Engineer: The target is the MTTase N-terminal domain of RimO, the ribosomal protein uS12 methylthiotransferase of Crocosphaera subtropica: PTISVSHLGCEKNRIDSEHMLGILAQQGYSIDANEELADYVIVNTCSFIQEAREESVRTLVELAEANKKIIISGCMAQHFQEQLLEELPEAVALVGTGDYQKIAEVIQRVET

The starting antibody Fv is: VH: QVQLQESGPGLVKPSETLSLTCTVSGFSISNSLWHWVRQAPGKGLEWLGVIDHSGNTFYNTPFTSRLTISVDTSKNQFSLKLSSVTAADTAVYYCAREDPLTLLHWGQGTLVTVSS VL: EIVLTQSPDFQSVTPKEKVTITCRASQSVLLMLHWYQQKPDQSPKLLIKHISKLESGIPSRFSGSGSGTDFTLTINSLEAEDAATYYCQQGFSLSATFGQGTKLEIK

Here is the predicted structure of the unmutated complex.
């Protein structure tokens, strides 16, 4: 499957996004910058920067309106856990801030 | 069955520090975001600030010089200190849980009166 | 800073009638607009989240609508127990900004 990443707000967030993409490429997933063509979109959220929270929410809503399958990572996933999946059905998985290395495992579980 | 309970002195003298604690039961403070909101008598709701389990905070702009919010995950509590209080700080103080993106659970509130 | 402006500030209403309360945001808050009910000497209670999703246990006479910057809370067939102050709140930003409130009284 094809994966796209939307990273938001800060340099650490960009670095974490690149780490996840590296893991996915190593596992044989296709990476595409074009979110319209991707099977899954990872949204790597940032907390406690006002603009980054707003951008994270905006990105999640836009992807949900486009019926994309969303993987939420970063601070929102860490803070809200399972409740976030209940409120946003298009979100198929969560990856907390300490769990980036599990991203390939998470996608495999969603695909089954 | 998540419950939040505010505690602390109900009377504080002007220029001193208001100090409150919110005790959380039925849910781990290591998740969610945790807010303080106040309401002066006869007035609307005023948001003060938010904290997460790691101690990251964000404060309402007028309070940035006087407000400190802290968390103690071992006690499942978070706290508020507001320094240099005046009569304008007399209010009912609420703690609240944000999850997700809404203030879902609220404490019952505690009135703090600032008076000599 | 996102400012939420409610209208009206106060309304005196006959039971069984329809009540409409509006909330206007100074910038788009997308779907992140919520409504709370507060009765005297009580903490606020979440009624509706994300514009239109009723919380469990809230009577179906309450509904919400709107988008972006303009939102409405509607009470169809007002009951006496609905006398309260109503607040909108945005969850788009970290600051949990509230509207100034709308007080409903029963005639």
């Amino acid at each position: 499957p094809t994966i796209s990443v939307s990273h938001l707000g800060c340099e650490k967030n960009r670095i974490d996004s690149e780490h996840m993409l590296g893991i996915l490429a190593q596992q044989g997933y296709s990476i595409d910058a074009n979110e319209e063509l991707a099977d899954y979109v990872i949204v790597n959220t940032c907390s406690f920067i006002q603009e980054a929270r707003e951008e994270s929410v905006r990105t999640l809503v836009e992807l949900a309106e486009a019926n994309k399958k969303i993987i939420i990572s970063g601070c929102m996933a860490q803070h809200f856990q399972e409740q976030l999946l209940e409120e946003l059905p298009e979100a198929v998985a969560l990856v907390g801030t300490g769990d980036y290395q599990k991203i390939a495992e998470v996608i495999q579980r969603v695909e089954t | 069955q998540v419950q939040l309970q505010e505690s602390g002195p109900g009377l504080v003298k002007p220029s001193e520090t208001l100090s409150l604690t919110c005790t959380v039961s039925g849910f781990s403070i290591s998740n969610s975001l945790w807010h303080w909101v106040r309401q002066a008598p006869g007035k609307g709701l005023e948001w003060l600030g938010v904290i997460d389990h790691s101690g990251n905070t964000f404060y309402n702009t007028p309070f940035t010089s006087r407000l400190t919010i802290s968390v103690d995950t071992s006690k499942n509590q978070f706290s508020l200190k507001l320094s240099s209080v005046t009569a304008a700080d007399t209010a009912v103080y609420y703690c609240a849980r944000e999850d997700p993106l809404t203030l879902l659970h609220w404490g019952q509130g505690t009135l703090v009166t600032v008076s000599s | 800073e996102i400012v939420l402006t409610q209208s009206p500030d106060f309304q005196s209403v006959t039971p069984k009638e329809k009540v409409t309360i509006t909330c206007r945001a100074s910038q788009s808050v997308l779907l992140m607009l919520h409504w709370y009910q507060q009765k005297p000497d009580q903490s606020p209670k979440l009624l509706i989240k994300h514009i239109s999703k009723l919380e469990s246990g809230i009577p179906s006479r309450f509904s919400g609508s709107g988008s972006g910057t303009d939102f409405t809370l509607t009470i169809n067939s007002l009951e006496a127990e609905d006398a309260a102050t109503y607040y909108c709140q945005q969850g788009f930003s970290l600051s949990a900004t509230f509207g100034q409130g709308t007080k409903l009284e029963i005639k």

What does the site look like?

Analyst: It is largely helical, with hydrophobic F48, V57, M76, F80 and L84 among charged R53, E54 and E87. The heavy chain covers F48 and the region around F80, while the light chain lies along the helix from Q50 to V61 and reaches E87.

Numbering is sequential along each chain, and residues without a chain label are the target's. All structures and binding effects here are computed, not measured.

Engineer: Is binding preserved with heavy-chain D99->S?

Analyst: Yes, it's predicted to be essentially preserved. This CDR-H3 aspartate rests against F80 and Q83. Serine keeps the F80 contact and hydrogen-bonds to Q83, so the charge seems dispensable. The start remains the running best.

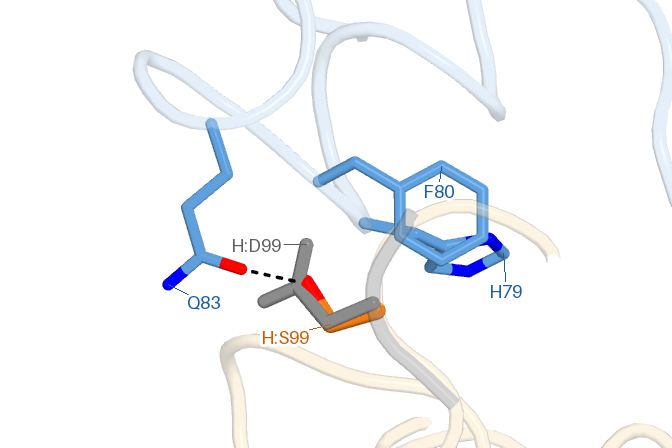
Heavy-chain D99->S near H79, F80 and Q83, with the old side chain gray, the new one orange and target residues blue. In every panel, a dashed line is a polar contact in that particular model; the discussion ignores those that don't recur across predictions.

Engineer: Up, down, or flat: how does light-chain L94->W affect binding?

Analyst: Down, in the prediction. The CDR-L3 leucine touches F48, Q50 and R53, with a backbone hydrogen bond to Q50. Tryptophan bonds to the backbone of S47 and I49 but gives up Q50, and heavy-chain F58 loses F48 and Q50. The bulky ring may crowd this corner.

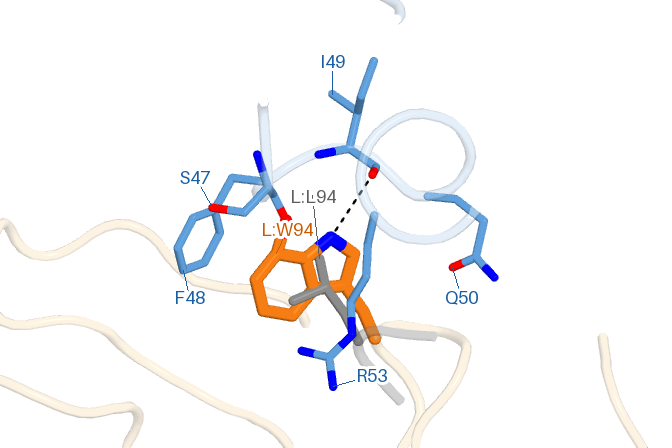
Light-chain L94->W beside S47, F48, I49, Q50 and R53.

Engineer: Is heavy-chain N31->T + heavy-chain N56->T + heavy-chain D99->W an upgrade over the running best?

Analyst: No, it's a predicted sideways move. Heavy-chain T31 replaces a hydrogen bond to Q81 with simple contact, heavy-chain T56 stays on F48, and the tryptophan adds Q81 to that position's contacts with F80 and Q83. The extra reach brings the combination no clear benefit.

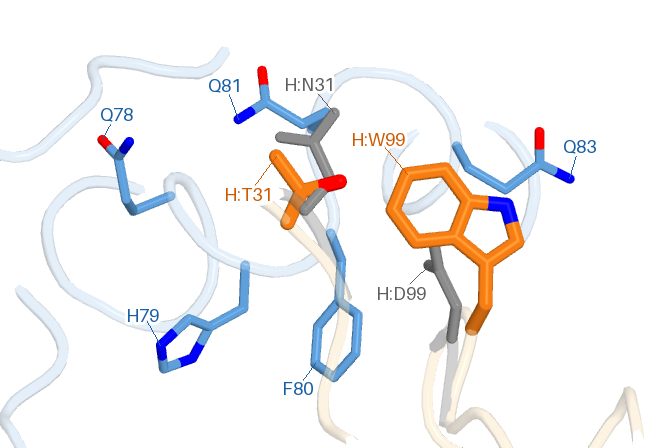
Heavy-chain D99->W + heavy-chain N31->T near H79, F80, Q81 and Q83.

Engineer: Does binding survive heavy-chain V50->W + heavy-chain E98->L + heavy-chain P100->Y?

Analyst: No, predicted binding is greatly reduced. The valine touches F48, the glutamate forms a salt bridge with R53, and the proline nestles against F80, Q83, L84 and E87. The new design cannot be placed reliably, so its contacts are unknown. Lost charge pairing and added bulk are both plausible causes.

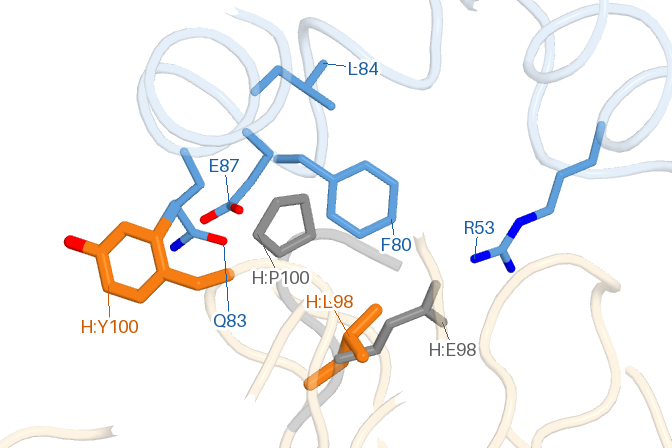
Heavy-chain P100->Y + heavy-chain E98->L with R53, F80, Q83, L84 and E87.

Engineer: Up, down, or flat for heavy-chain D99->H + heavy-chain P100->W + light-chain S93->R?

Analyst: Flat, as modelled. Histidine keeps Q83 but loses F80, tryptophan trades Q83 for L88, and arginine adds a salt bridge to E54. Elsewhere, light-chain L30 leaves V57 and V61, so gains and losses may cancel.

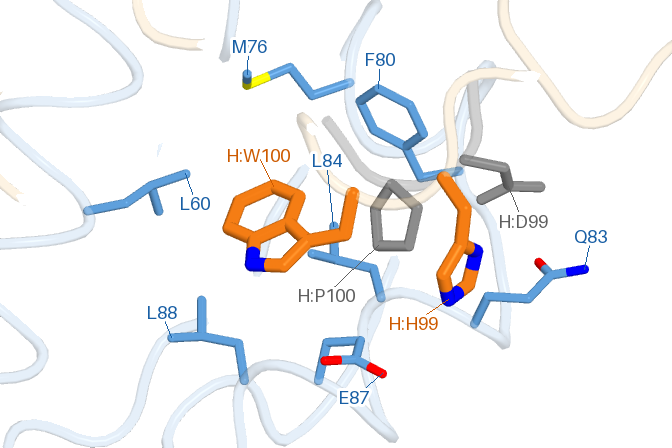
Heavy-chain P100->W + heavy-chain D99->H near F80, Q83, L84, E87 and L88.

Engineer: Is heavy-chain D99->S + heavy-chain L101->Y + light-chain S95->P an upgrade?

Analyst: No, it's a slight predicted downgrade. The CDR-H3 leucine touches M76 and F80. Tyrosine reaches F48, R53, V57 and M76 and bonds to the R53 backbone, but leaves F80, as do heavy-chain L33 and the new serine. Proline removes a hydrogen bond to Q50, and heavy-chain S32 loses its backbone bond to H79. A looser hold around H79 and F80 may be the cost, though no mutation can be singled out.

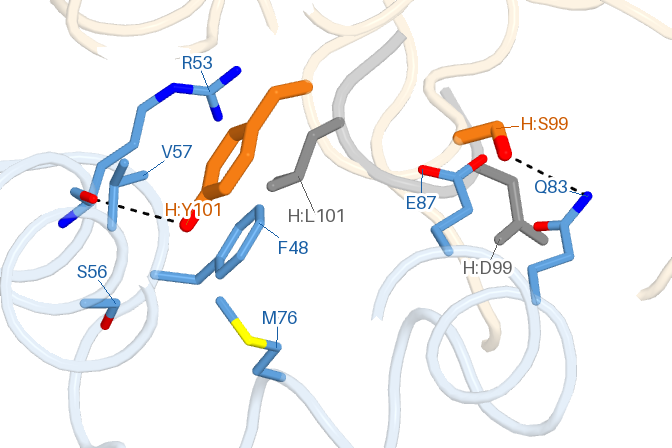
Heavy-chain L101->Y + heavy-chain D99->S among F48, R53, V57, M76 and Q83.

Engineer: Is binding preserved with heavy-chain I51->N + heavy-chain E98->Q + light-chain Q27->F?

Analyst: No, it's expected to fall sharply, and no dependable bound arrangement emerges. Heavy-chain I51 only grazes F48, as light-chain Q27 does E54. Neutralizing the partner of R53 is a likely contributor, although a polar replacement for isoleucine could also unsettle CDR-H2.

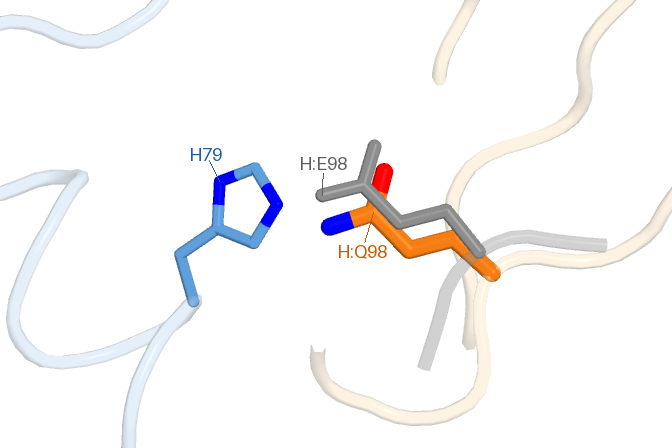
Heavy-chain E98->Q with H79, the old binder overlaid on the new pose.

Engineer: Which way does binding go with heavy-chain T57->F + light-chain K49->R + light-chain F92->R?

Analyst: Far down, by prediction. The threonine is marginal to F48, the framework lysine pairs with E87, and the CDR-L3 phenylalanine lies against E54 and V57. Putting a charge beside V57 may hurt, but without a trustworthy pose the cause stays open.

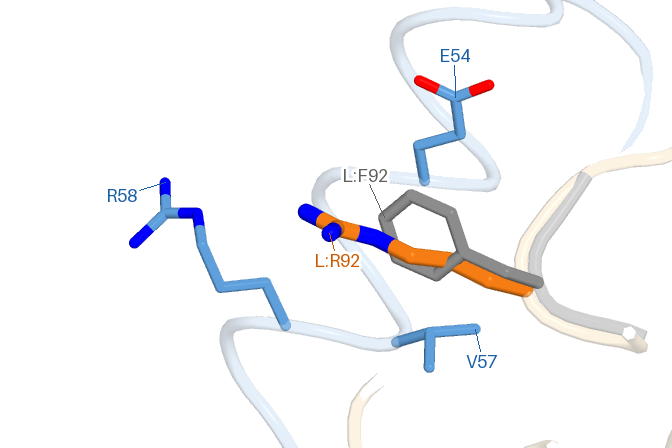
Light-chain F92->R with E54, V57 and R58.

Engineer: Is light-chain Q27->M an upgrade?

Analyst: No, it's computed as a sideways move. This CDR-L1 glutamine only brushes E54, and methionine finds no lasting contact, as suits a peripheral position.

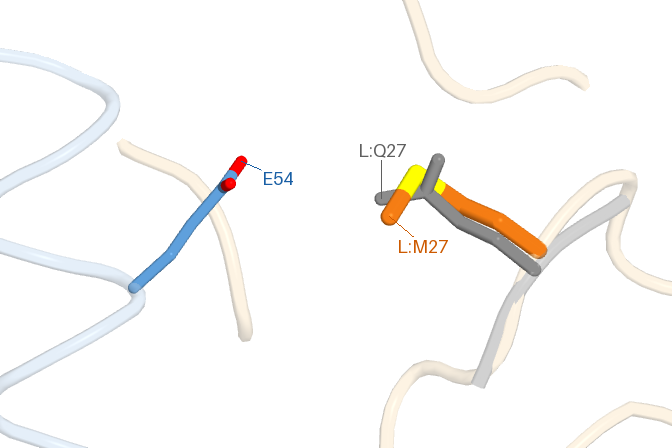
Light-chain Q27->M near E54.

Engineer: Does binding hold with heavy-chain P100->V + light-chain G91->N + light-chain S95->A?

Analyst: Yes, it essentially holds in the prediction. Valine, also compact and nonpolar, covers the same patch as proline. Asparagine retains glycine's hydrogen bond to R53, which uses the binder's backbone. Alanine drops the bond to Q50.

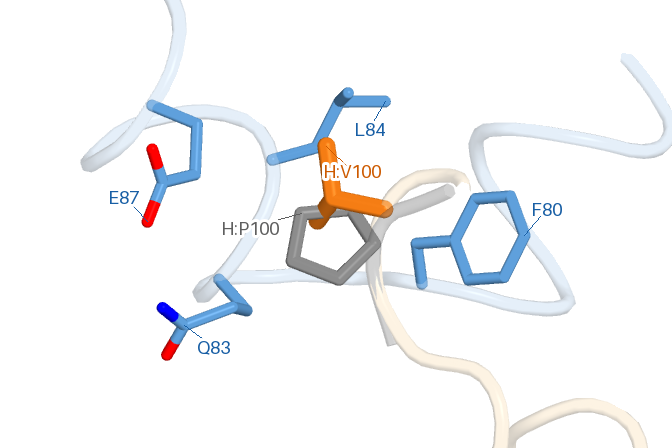
Heavy-chain P100->V beside F80, Q83, L84 and E87.

Engineer: Up, down, or flat for heavy-chain S32->Y + heavy-chain I51->V + heavy-chain E98->Q?

Analyst: Down, as computed. Tyrosine keeps the backbone bond to H79 and adds contact with F80 and Q83, while valine stays at the fringe of F48. Glutamine loses the salt bridge and hardly reaches R53 or F80. That loss probably matters, since both earlier designs lacking this glutamate also fall, though each carries other mutations too.

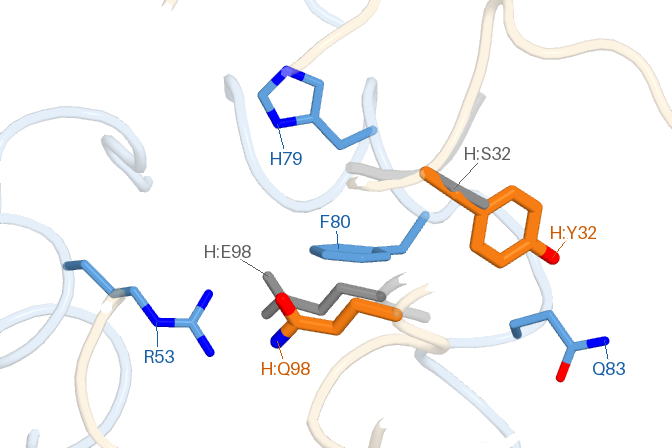
Heavy-chain S32->Y + heavy-chain E98->Q near R53, H79, F80 and Q83.

Engineer: Is light-chain S95->A alone an upgrade?

Analyst: No, the prediction makes it a sideways move. Removing the hydroxyl removes the hydrogen bond to Q50, suggesting that this bond is worth little, perhaps because water can replace it.

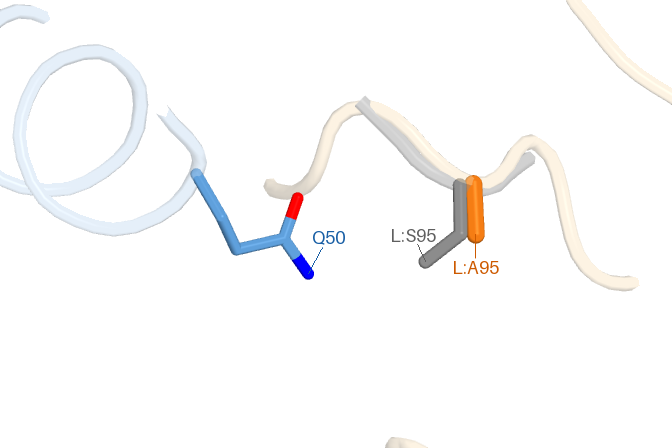
Light-chain S95->A beside Q50.

Engineer: Is binding preserved with heavy-chain S32->Q + heavy-chain N56->F + heavy-chain F58->H?

Analyst: No, modelled binding drops steeply. In the running best, still the starting design, the serine bonds to H79 backbone to backbone, the asparagine touches F48, and the phenylalanine meets F48 and Q50. Reshaping two neighbours of F48 may spoil its fit, but the new pose is too uncertain to tell.

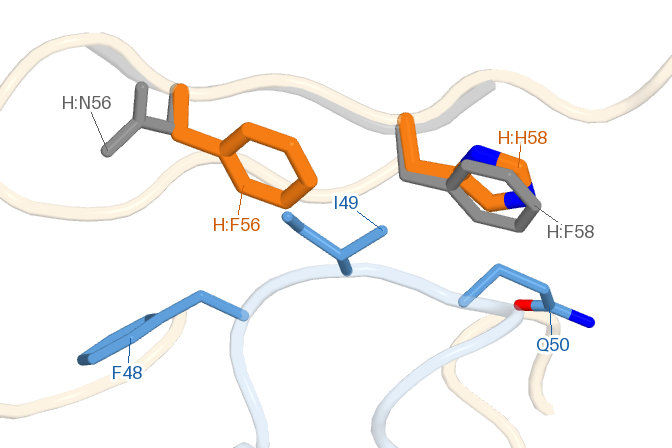
Heavy-chain F58->H + heavy-chain N56->F with F48, I49 and Q50, the old binder overlaid on the new pose.

Engineer: Up, down, or flat for heavy-chain D52->E + light-chain H50->K + light-chain S95->R?

Analyst: Slightly up, by prediction, and this becomes the running best. The CDR-L2 histidine scarcely reaches E87, whereas the long, positive lysine forms a salt bridge with it and bonds to its backbone. Glutamate stays against F48 and H79 but loses aspartate's hydrogen bond to H79. Arginine only skims Q50, which loses its bonds to light-chain positions 94 and 95. The lysine plausibly outweighs these losses, but its effect is not isolated.

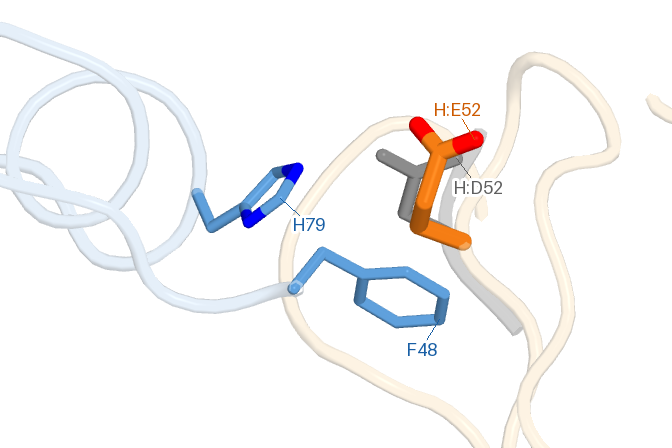
Heavy-chain D52->E beside F48 and H79.

Engineer: Is heavy-chain N31->Y an upgrade over that design?

Analyst: Yes, it's a predicted upgrade, and it is carried forward. The CDR-H1 asparagine hydrogen-bonds to Q81. Tyrosine lies against Q81 instead, and heavy-chain D99 picks up contact with F80. Threonine also touches Q81, in a combination that brings no gain, so the broad aromatic face may be what helps.

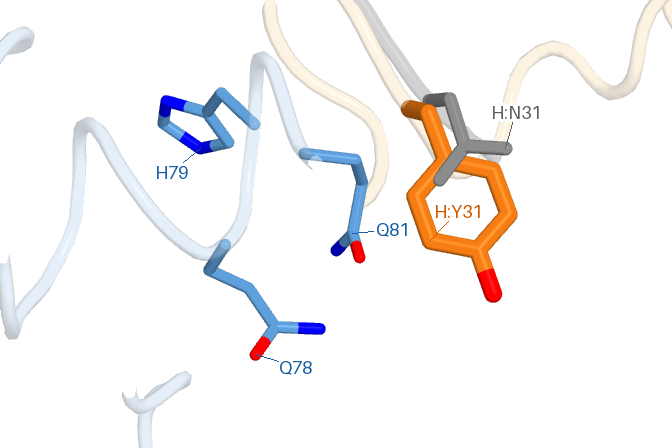
Heavy-chain N31->Y near Q78, H79 and Q81.

Engineer: Is binding preserved with heavy-chain L101->F + light-chain L30->V + light-chain L31->N?

Analyst: Preserved and improved in the prediction, giving a new running best. Phenylalanine keeps leucine's M76 and F80 and adds R53, V57 and L84. The shorter valine gives up V57 and R58, both new light-chain residues stay on V61, and light-chain F92 gains R58. Fuller packing of the hydrophobic patch is the likely benefit. Tyrosine at the same heavy-chain position leaves F80, perhaps steered away by its hydroxyl, although neither ring is tried alone.

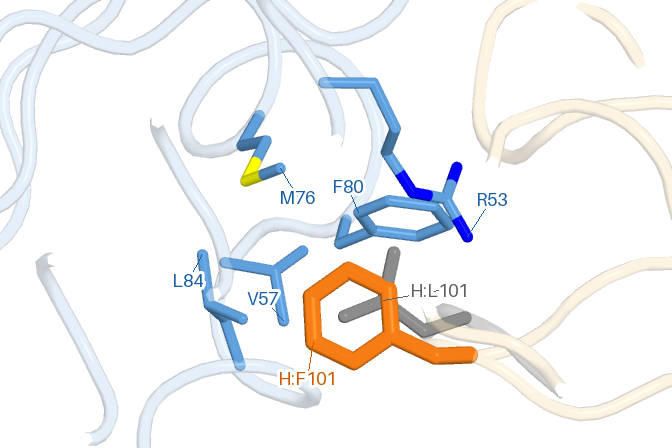
Heavy-chain L101->F among R53, V57, M76, F80 and L84.

Engineer: Which design is best overall?

Analyst: That last one, carrying heavy-chain mutations N31->Y + D52->E + L101->F and light-chain mutations L30->V + L31->N + H50->K + S95->R. It is predicted to bind far better than the start, with moderate confidence in the modelled interface.

Its sequence is: VH: QVQLQESGPGLVKPSETLSLTCTVSGFSISYSLWHWVRQAPGKGLEWLGVIEHSGNTFYNTPFTSRLTISVDTSKNQFSLKLSSVTAADTAVYYCAREDPFTLLHWGQGTLVTVSS VL: EIVLTQSPDFQSVTPKEKVTITCRASQSVVNMLHWYQQKPDQSPKLLIKKISKLESGIPSRFSGSGSGTDFTLTINSLEAEDAATYYCQQGFSLRATFGQGTKLEIK

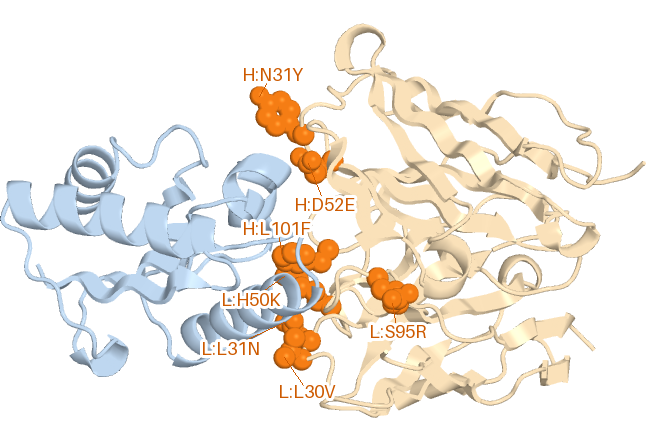
The whole final complex, with the target pale blue, the binder pale orange and side chains that differ from the start as orange spheres.

Engineer: What does this target want from a binder?

Analyst: The predictions favor a nonpolar core with matched charges around it. Phenylalanine at heavy-chain 101 spans V57, M76, F80 and L84, beside a nonpolar residue at heavy-chain 100. Heavy-chain L33, heavy-chain V50 and light-chain L94 surround F48, and light-chain F92 covers V57. R53 appears to want the negative charge of heavy-chain E98, while E87 pairs with lysines at light-chain 49 and 50. Tyrosine at heavy-chain 31, against Q81, is the one gain traced to a single mutation.

Heavy-chain 99 and light-chain 95 accept several side chains. The predictions argue against tryptophan at light-chain 94 and, from combined mutations only, against neutralizing heavy-chain E98, adding bulk around F48 or placing a charge at light-chain 92.